Review of nanobody variants against a PadR-domain protein

The site on this target, a transcription regulator PadR N-terminal domain-containing protein, posed a problem of mixed chemistry. A binder had to cover exposed backbone around target G46, A47, G48 and T49, the aromatic rings of Y29 and Y51, and a rim bearing the positive charges of R56, K59, R71, R72 and K73.

Target sequence: MNEITRSYLPMTETAFYILLTLQKVHYGYGIMQDVEKLTNGRIKLGAGTIYGSLSRMEKDQLIEVVGEENRRKSYTATKLGRELLQQEIARISELYHNAIQMEGNNNE

Starting nanobody: QLQLVETGGGLVKPGGSLRLSCVVSGFISSDAAMAWVRQAPGKELEWVSSIDLSDGSTYYEDSVKGRFTISTDNAKNTLYLQMSSLKPEDTAVYYCARISEETLEFDYWGQGTQVTVSS

The two are predicted to dock like this:
């Protein structure tokens, strides 16, 4: 894991869900739709936020452009982006397990 | 009907400054965002900066942070890009564009204004 990827940990929810949805090819509308659906409306990615996030993640090689049609870019996660996502998932899983174990130990 | 017209481009020496203007004719929802996008000769379109119209939040591509400032004047329906410390790498056609709040795509574009940074 290089210095750039370490700077992304812990991930913002925006970066996390963008990488998660880009396990397949998407353009901006598809990313927004999938994030909203996955979070049951809790997260609606704003127009001003998404392109800044995509630009930075592309330059950091976490995602890549795989097509452009009518001035609309399509993206997918890179190998590096998928590795970062797995590290964040592991971090969250540790947090969750520790929280559940300590709360479960308070029964009775 | 929404129309976007960019002005303010030109020839400038490295280290110089320019202010681009984008005059908006028509209605823009306060939930939309506006952006500057540039295209250098032989290169792909590159997002430069955006501003959320709802709260004025601004966003910048890393290579322009600290040098460029996006702003709006709602009374004049005008979007601005103040460019400082210009470099030859900033040479491009600069477009004003709207980001749709429904689709998050650029759905309206201006015709562009040429910025040339050269000795």
């Amino acid at each position: 894991m290089n210095e750039i990827t370490r700077s992304y940990l812990p991930m913002t929810e925006t970066a996390f869900y963008i990488l998660l949805t880009l396990q397949k090819v998407h353009y901006g509308y598809g990313i927004m739709q999938d994030v909203e659906k996955l979070t049951n409306g809790r997260i609606k990615l704003g127009a001003g936020t998404i392109y800044g996030s995509l630009s930075r993640m592309e330059k950091d090689q976490l995602i890549e452009v795989v097509g452009e049609e009518n001035r609309r870019k399509s993206y997918t996660a890179t190998k590096l982006g998928r590795e970062l996502l797995q590290q964040e998932i592991a971090r969250i899983s540790e947090l969750y397990h520790n929280a559940i174990q300590m709360e479960g130990n308070n029964n009775e | 009907q929404l129309q976007l017209v960019e002005t303010g481009g030109g020839l400038v020496k490295p280290g110089g400054s320019l202010r681009l203007s984008c005059v908006v004719s028509g209605f823009i929802s306060s939930d939309a965002a506006m952006a500057w996008v540039r295209q250098a000769p032989g290169k792909e379109l590159e997002w430069v900066s955006s501003i959320d119209l709802s709260d004025g939040s601004t966003y910048y591509e890393d290579s322009v942070k600290g040098r460029f400032t996006i702003s709006t004047d709602n009374a004049k329906n005008t979007l601005y890009l103040q460019m400082s410390s210009l470099k030859p790498e900033d040479t491009a056609v600069y477009y004003c564009a709207r980001i749709s709040e429904e689709t998050l795509e650029f759905d309206y574009w201006g015709q562009g204004t040429q910025v040339t940074v050269s000795s």

All structures were computed, and every verdict on binding came from a score for the predicted interface, with nothing measured. Residues were numbered sequentially along each chain, without an antibody numbering scheme.

In the starting model, the nanobody's CDR2 loop lay against target G48 and T49, while CDR1 touched target A47. CDR3 reached target Y29, Y51 and R72, and framework W47 rested on target Y51, G52 and S55. Each variant added one mutation to the parent, meaning the best design up to that point, and was compared with it.

Variant 1. E105G removed a CDR3 glutamate that had hydrogen-bonded to the backbone of target G28 and Y29 and lain against target R72. The variant was inferior by the score, and the parent was kept. No reliable binding pose emerged. Glycine has no side chain to make those contacts, and it may also have left the loop too flexible.

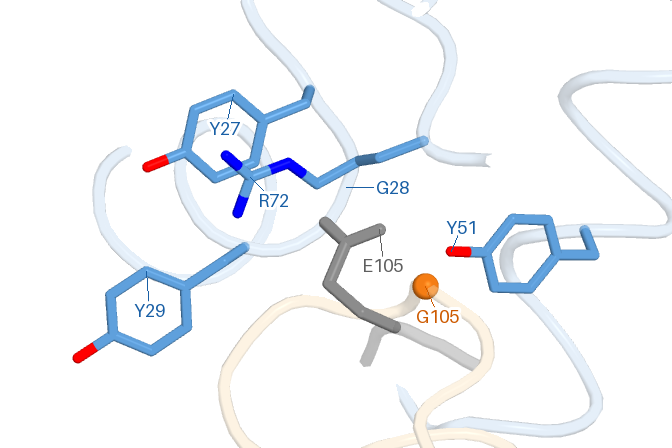
E105G laid onto the parent's pose, with the old side chain in gray, the new residue in orange and target Y27, G28, Y29, Y51 and R72 in blue. Dashes in these pictures mark polar contacts in a single prediction; the description keeps to bonds found in a majority of the models.

Variant 2. In CDR1, A33V added two methyl groups to an alanine that rested on target A47. By the score it was inferior to the parent and was dropped. The nanobody could no longer be placed with confidence, which suggested that the space facing target A47 was too tight for a branched side chain.

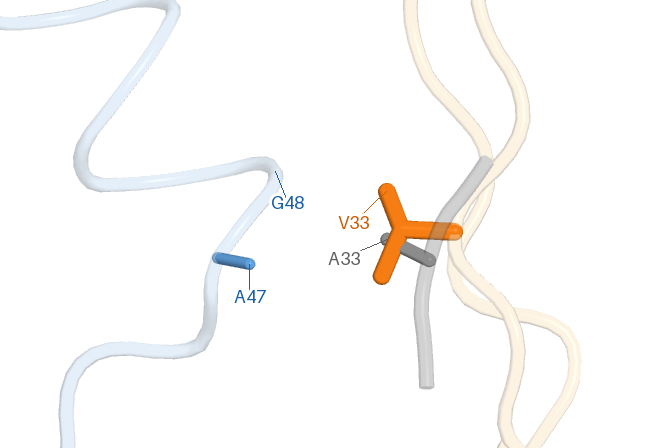
The binder's A33V mutation beside target A47 and G48.

Variant 3. S100P put proline in place of a CDR3 serine that only grazed target A47. The score was about level, so the parent stayed. The proline made no consistent target contact, and the pose shifted. Binder D52 gained contact with target G46 and a hydrogen bond to the A47 backbone, and binder E101 met target Y29. Meanwhile binder W47 left target S55, binder I99 left target A47, and binder L104 lost its backbone hydrogen bond to target Y51. The gains and losses may have cancelled.

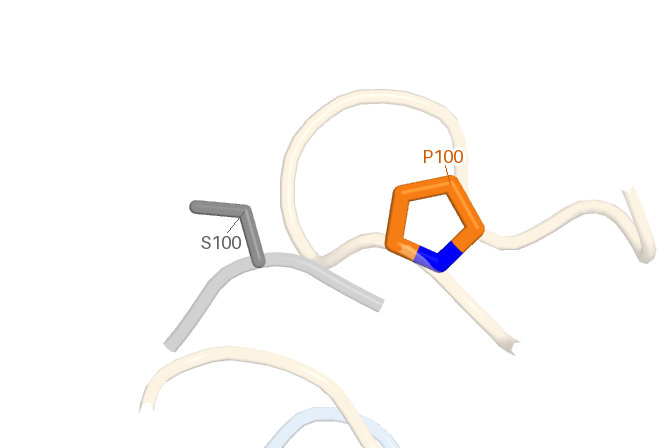
The binder's S100P mutation, with no target residue near enough to be drawn.

Variant 4. Y59T shortened a CDR2 tyrosine that had covered target G48 and T49 and hydrogen-bonded to T49. This variant was far superior by the score and became the parent. The threonine hydrogen-bonded to the backbone of target G48. Nearby, binder S50 settled against target G48, and binder D52 gained contact with target G46 and a bond to the A47 backbone. The same W47, I99 and L104 contacts were lost as with S100P. Since S100P had also shared the D52 gains without benefit, the likelier advantage was a small hydroxyl-bearing residue that let CDR2 fit closely around target G48.

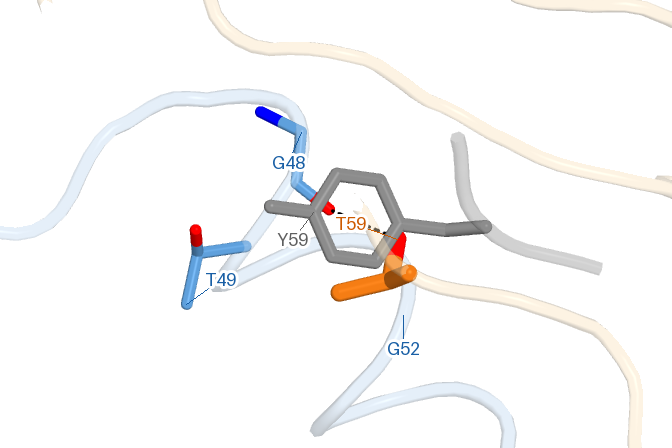
The binder's Y59T mutation with target G48, T49 and G52.

Variant 5. E102I exchanged a charged CDR3 residue, in only glancing contact with target Y29 and R72, for a hydrophobic one. The score hardly moved, and the mutation was not kept. Isoleucine brushed the same two residues, probably too lightly to bury much of its nonpolar surface.

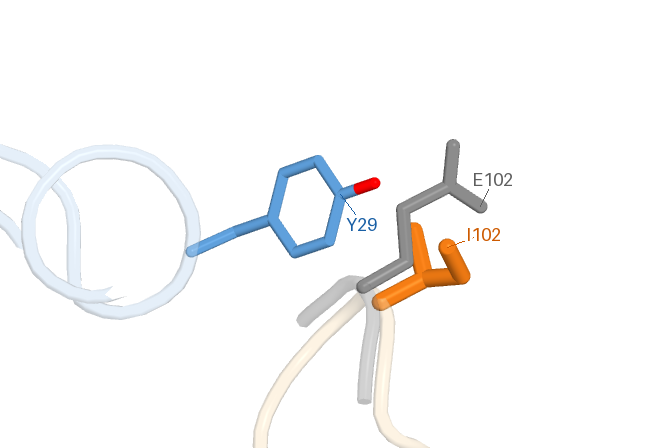
The binder's E102I mutation near target Y29.

Variant 6. D52E lengthened a CDR2 aspartate by one methylene. That aspartate had touched target G46 and G48 and hydrogen-bonded to the backbone of A47, G48 and T49, as well as to the T49 side chain. The result was inferior by the score and was set aside. Glutamate retained only the bond to the target G48 backbone. With the charge unchanged, the likely fault was reach, the longer chain carrying the carboxylate out of line with its partners.

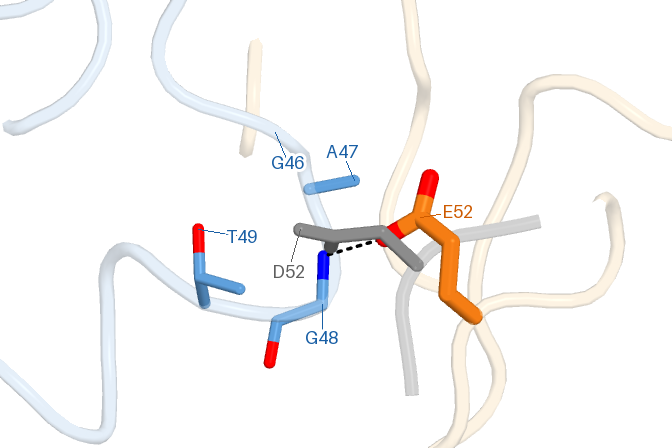
The binder's D52E mutation facing target G46, A47, G48 and T49.

Variant 7. E102D shortened the CDR3 glutamate that skimmed target Y29 and R72, while preserving its charge. It scored about the same as the parent, which was retained. Aspartate was just as loosely engaged with those residues. Together with E102I, this suggested that neither length nor charge mattered much here.

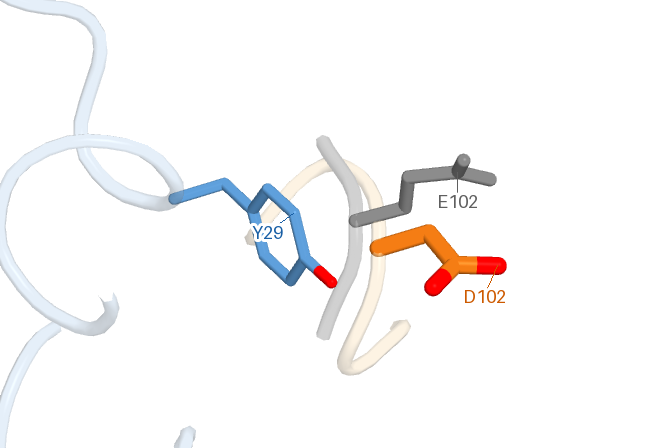
The binder's E102D mutation near target Y29.

Variant 8. S50Y placed an aromatic ring where a CDR2 serine had sat against target G48. By the score the variant was far inferior, and it was discarded. The modelling produced no dependable pose. Glycine allows a partner to approach the backbone very closely, and a tyrosine in that narrow gap probably held the surfaces apart.

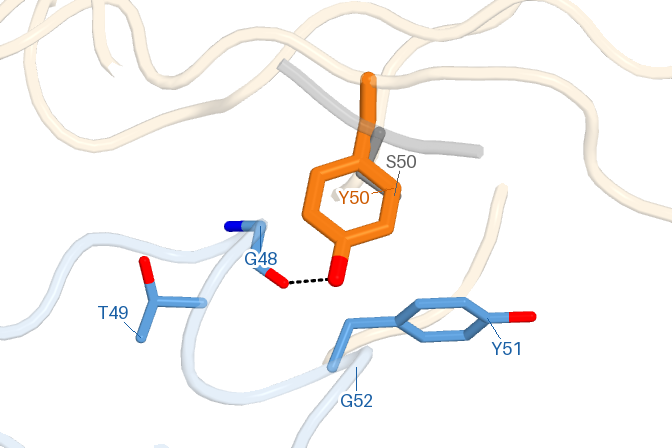
The binder's S50Y mutation with target G48, T49, Y51 and G52.

Variant 9. D52N substituted a neutral amide for the CDR2 carboxylate that bonded along target A47, G48 and T49. It proved inferior by the score, leaving the parent in place. Asparagine kept only a hydrogen bond to the target G48 backbone. In CDR3, I99 regained target A47, L104 regained its backbone bond to target Y51, and E105 replaced T103 against target R72, but these changes did not compensate. Taken with D52E, the result implied that the target's backbone NH groups were best served by a negative charge at aspartate's length.

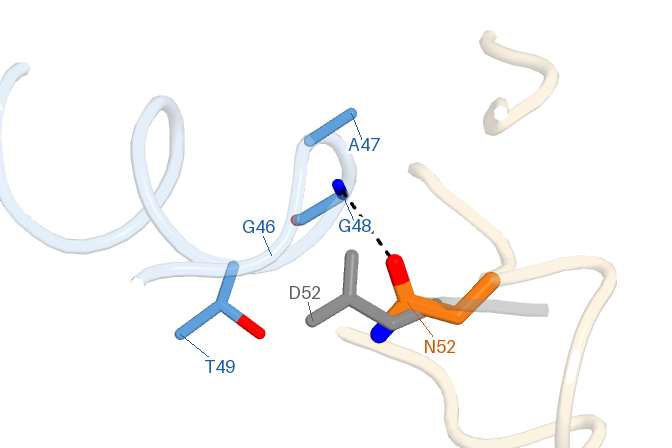
The binder's D52N mutation facing target G46, A47, G48 and T49.

Variant 10. I99F introduced phenylalanine at a CDR3 position where isoleucine had leaned on target Y51. The variant was far inferior to the parent by the score and went no further. Its pose was uncertain. Aromatic rings can pair favorably, but this position seemed to lack room for a rigid ring beside the target tyrosine.

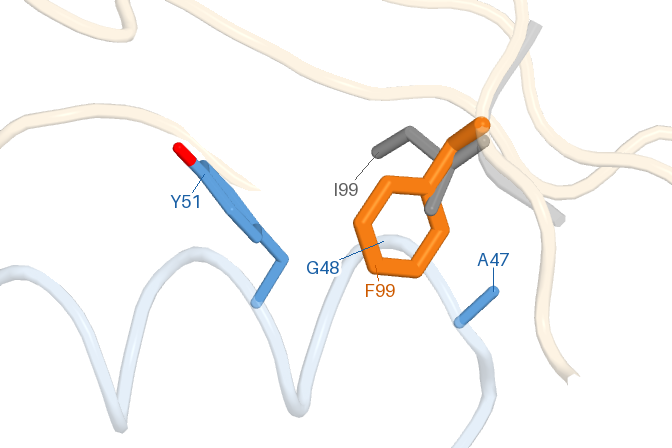
The binder's I99F mutation beside target A47, G48 and Y51.

Variant 11. I99W replaced the same isoleucine, the one against target Y51, with tryptophan. The score rated it far inferior, and isoleucine stayed. No trustworthy pose was obtained here either. The two aromatic substitutions together pointed to a space suited to a compact aliphatic side chain.

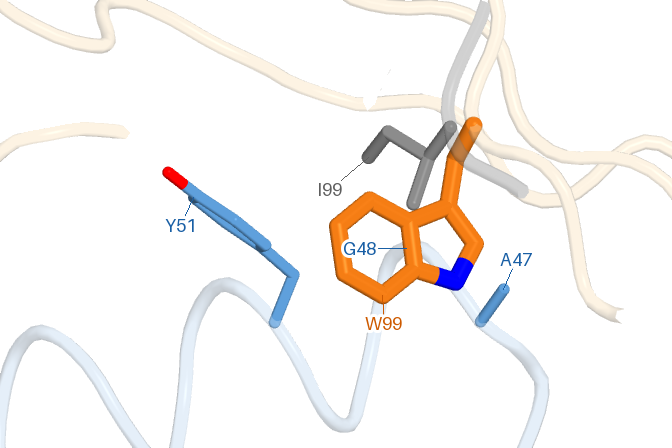
The binder's I99W mutation laid onto the parent's pose, with target A47, G48 and Y51.

Variant 12. F106W enlarged a CDR3 phenylalanine that also lay against target Y51. This variant was inferior by the score and was not carried forward. Tryptophan maintained the contact and added a hydrogen bond to target Y51, so the contacts alone did not explain the decline. Its bulk may have cost more than the new bond returned.

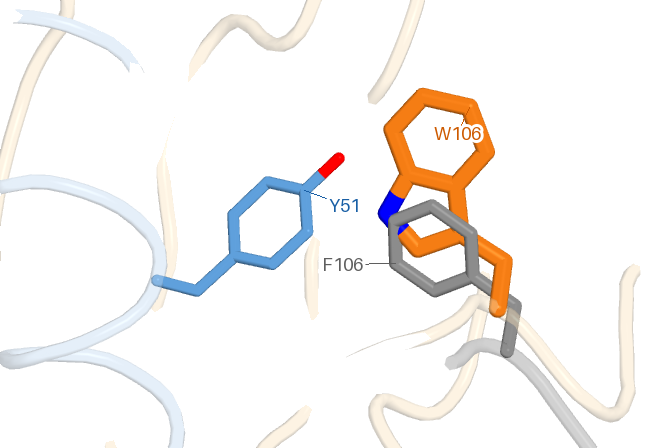
The binder's F106W mutation next to target Y51.

Variant 13. A33R put a long, positively charged side chain in place of the CDR1 alanine touching target A47. It came out far inferior by the score, and the parent stood. The complex could not be modelled with confidence. Crowding was the probable cause, as with valine, perhaps compounded by burying a charge against a nonpolar methyl group.

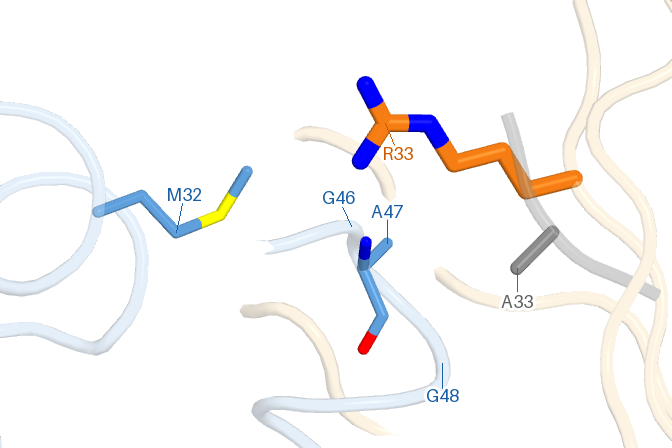
The binder's A33R mutation with target M32, G46, A47 and G48.

Variant 14. F106L traded the CDR3 phenylalanine on target Y51 for a smaller aliphatic residue. The variant was superior by the score and became the parent, carrying Y59T with it. Leucine still lay against target Y51. Elsewhere, binder E46 formed a salt bridge with target K59, binder W47 recovered its contact with target S55, and binder T59 met target T49. Less bulk at position 106 may have let the framework settle onto the target helix, a reading consistent with the tryptophan result.

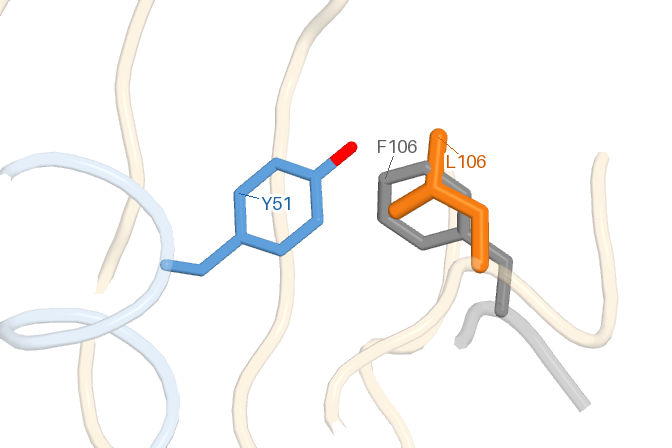
The binder's F106L mutation next to target Y51.

Variant 15. A33R was made on the parent that now carried F106L, where the alanine still touched target A47. By the score it was far inferior, and alanine was retained. Once more there was no reliable pose. The change in CDR3 had apparently opened no extra room beneath CDR1.

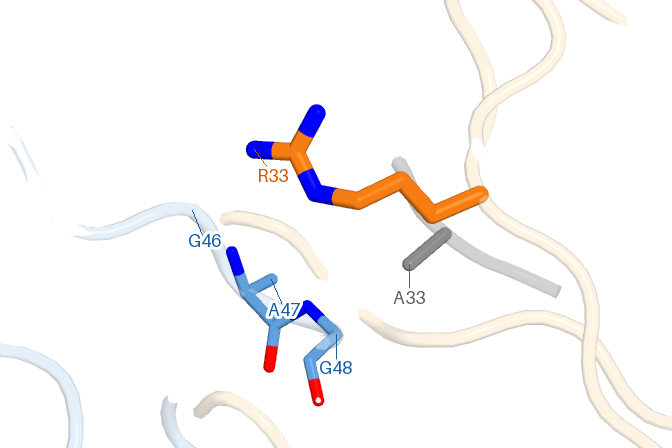
The binder's A33R mutation beside target G46, A47 and G48.

Variant 16. L104I moved the branch point of a CDR3 leucine that nestled among target G28, M32, A47 and I50. The score placed it superior to the parent, which it replaced. Isoleucine kept target G28, A47 and I50, gave up M32 and reached both Y29 and Y51. Binder E105 also gained a hydrogen bond to the backbone of target K73. Because the two side chains have the same size, the benefit probably came from shape, with branching nearer the backbone fitting better between the target tyrosines.

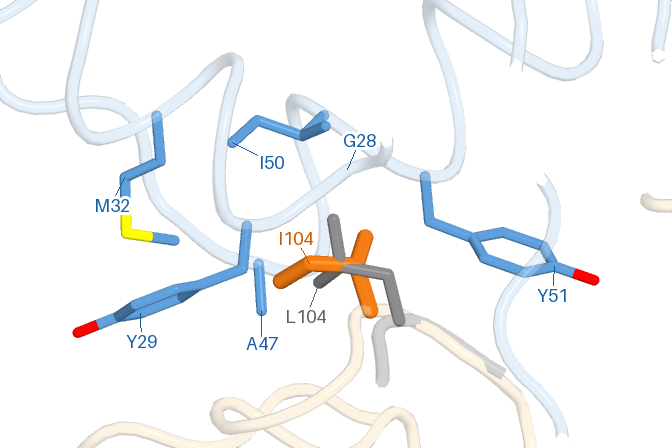
The binder's L104I mutation among target G28, Y29, M32, A47, I50 and Y51.

Variant 17. S50D brought a carboxylate to the CDR2 position where serine abutted target G48. The variant was far inferior by the score and was dropped. It gave no convincing pose. Aspartate, like tyrosine, may have been too large for the gap, and it would also have put a poorly solvated negative charge near binder D52.

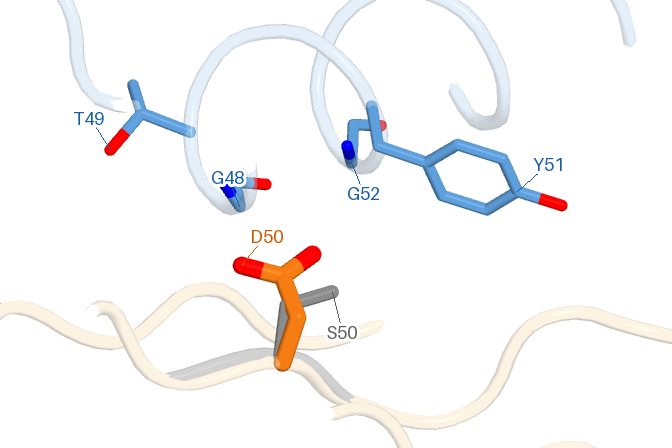
The binder's S50D mutation laid onto the parent's pose, with target G48, T49, Y51 and G52.

Variant 18. E101P placed proline at a CDR3 glutamate that made only faint contact with target Y29, M32 and A47. The score was essentially unchanged, and the parent was kept. Proline stayed at the fringe of the same residues, suggesting that the loop tolerated a constrained backbone here and drew little from the charge.

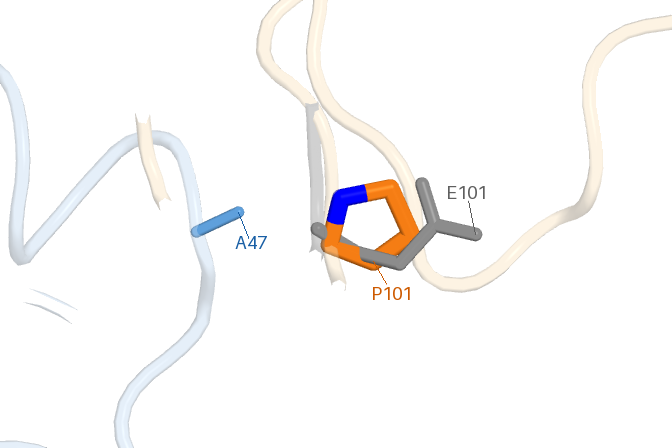
The binder's E101P mutation near target A47.

The best design overall was variant 16, which combined Y59T, F106L and L104I. It was far superior to the starting nanobody by the score, although its interface was predicted with only moderate confidence.

Final nanobody: QLQLVETGGGLVKPGGSLRLSCVVSGFISSDAAMAWVRQAPGKELEWVSSIDLSDGSTTYEDSVKGRFTISTDNAKNTLYLQMSSLKPEDTAVYYCARISEETIELDYWGQGTQVTVSS

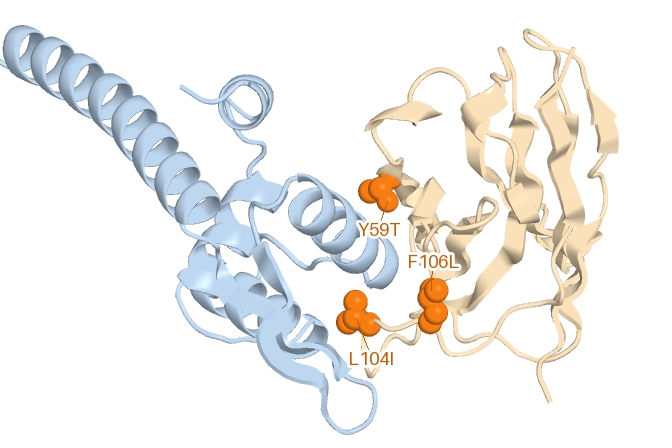
The whole final complex, with the target in pale blue, the binder in pale orange and the side chains that differ from the start as orange spheres.

Against the exposed backbone from target G46 to T49, the predictions favored small, closely fitted binder residues. These were alanine at 33, serine at 50 and aspartate at 52, whose hydrogen bonds neither glutamate nor asparagine fully reproduced. Threonine was strongly preferred to tyrosine at binder position 59. It was not among the final model's main contacts, so removing the ring may have mattered more than any bond it made.

Around target Y51, the predictions favored medium-sized aliphatic side chains in the binder: isoleucine at 99 and 104, and leucine at 106. Glutamate was preferred to glycine at 105, beside target R72. In the final model, framework W47 covered the target helix, binder E46 and E61 formed salt bridges with target K59, and binder D62 paired with target R56, although no mutation tested those roles.

Predicted binding suffered with larger residues at binder positions 33 and 50, whether charged or neutral, and with aromatic rings at 99 or tryptophan at 106. Positions 100 to 102 were indifferent to the substitutions tried. Overall, the predictions favored short polar groups against the target's backbone and compact hydrophobic groups beside its tyrosines.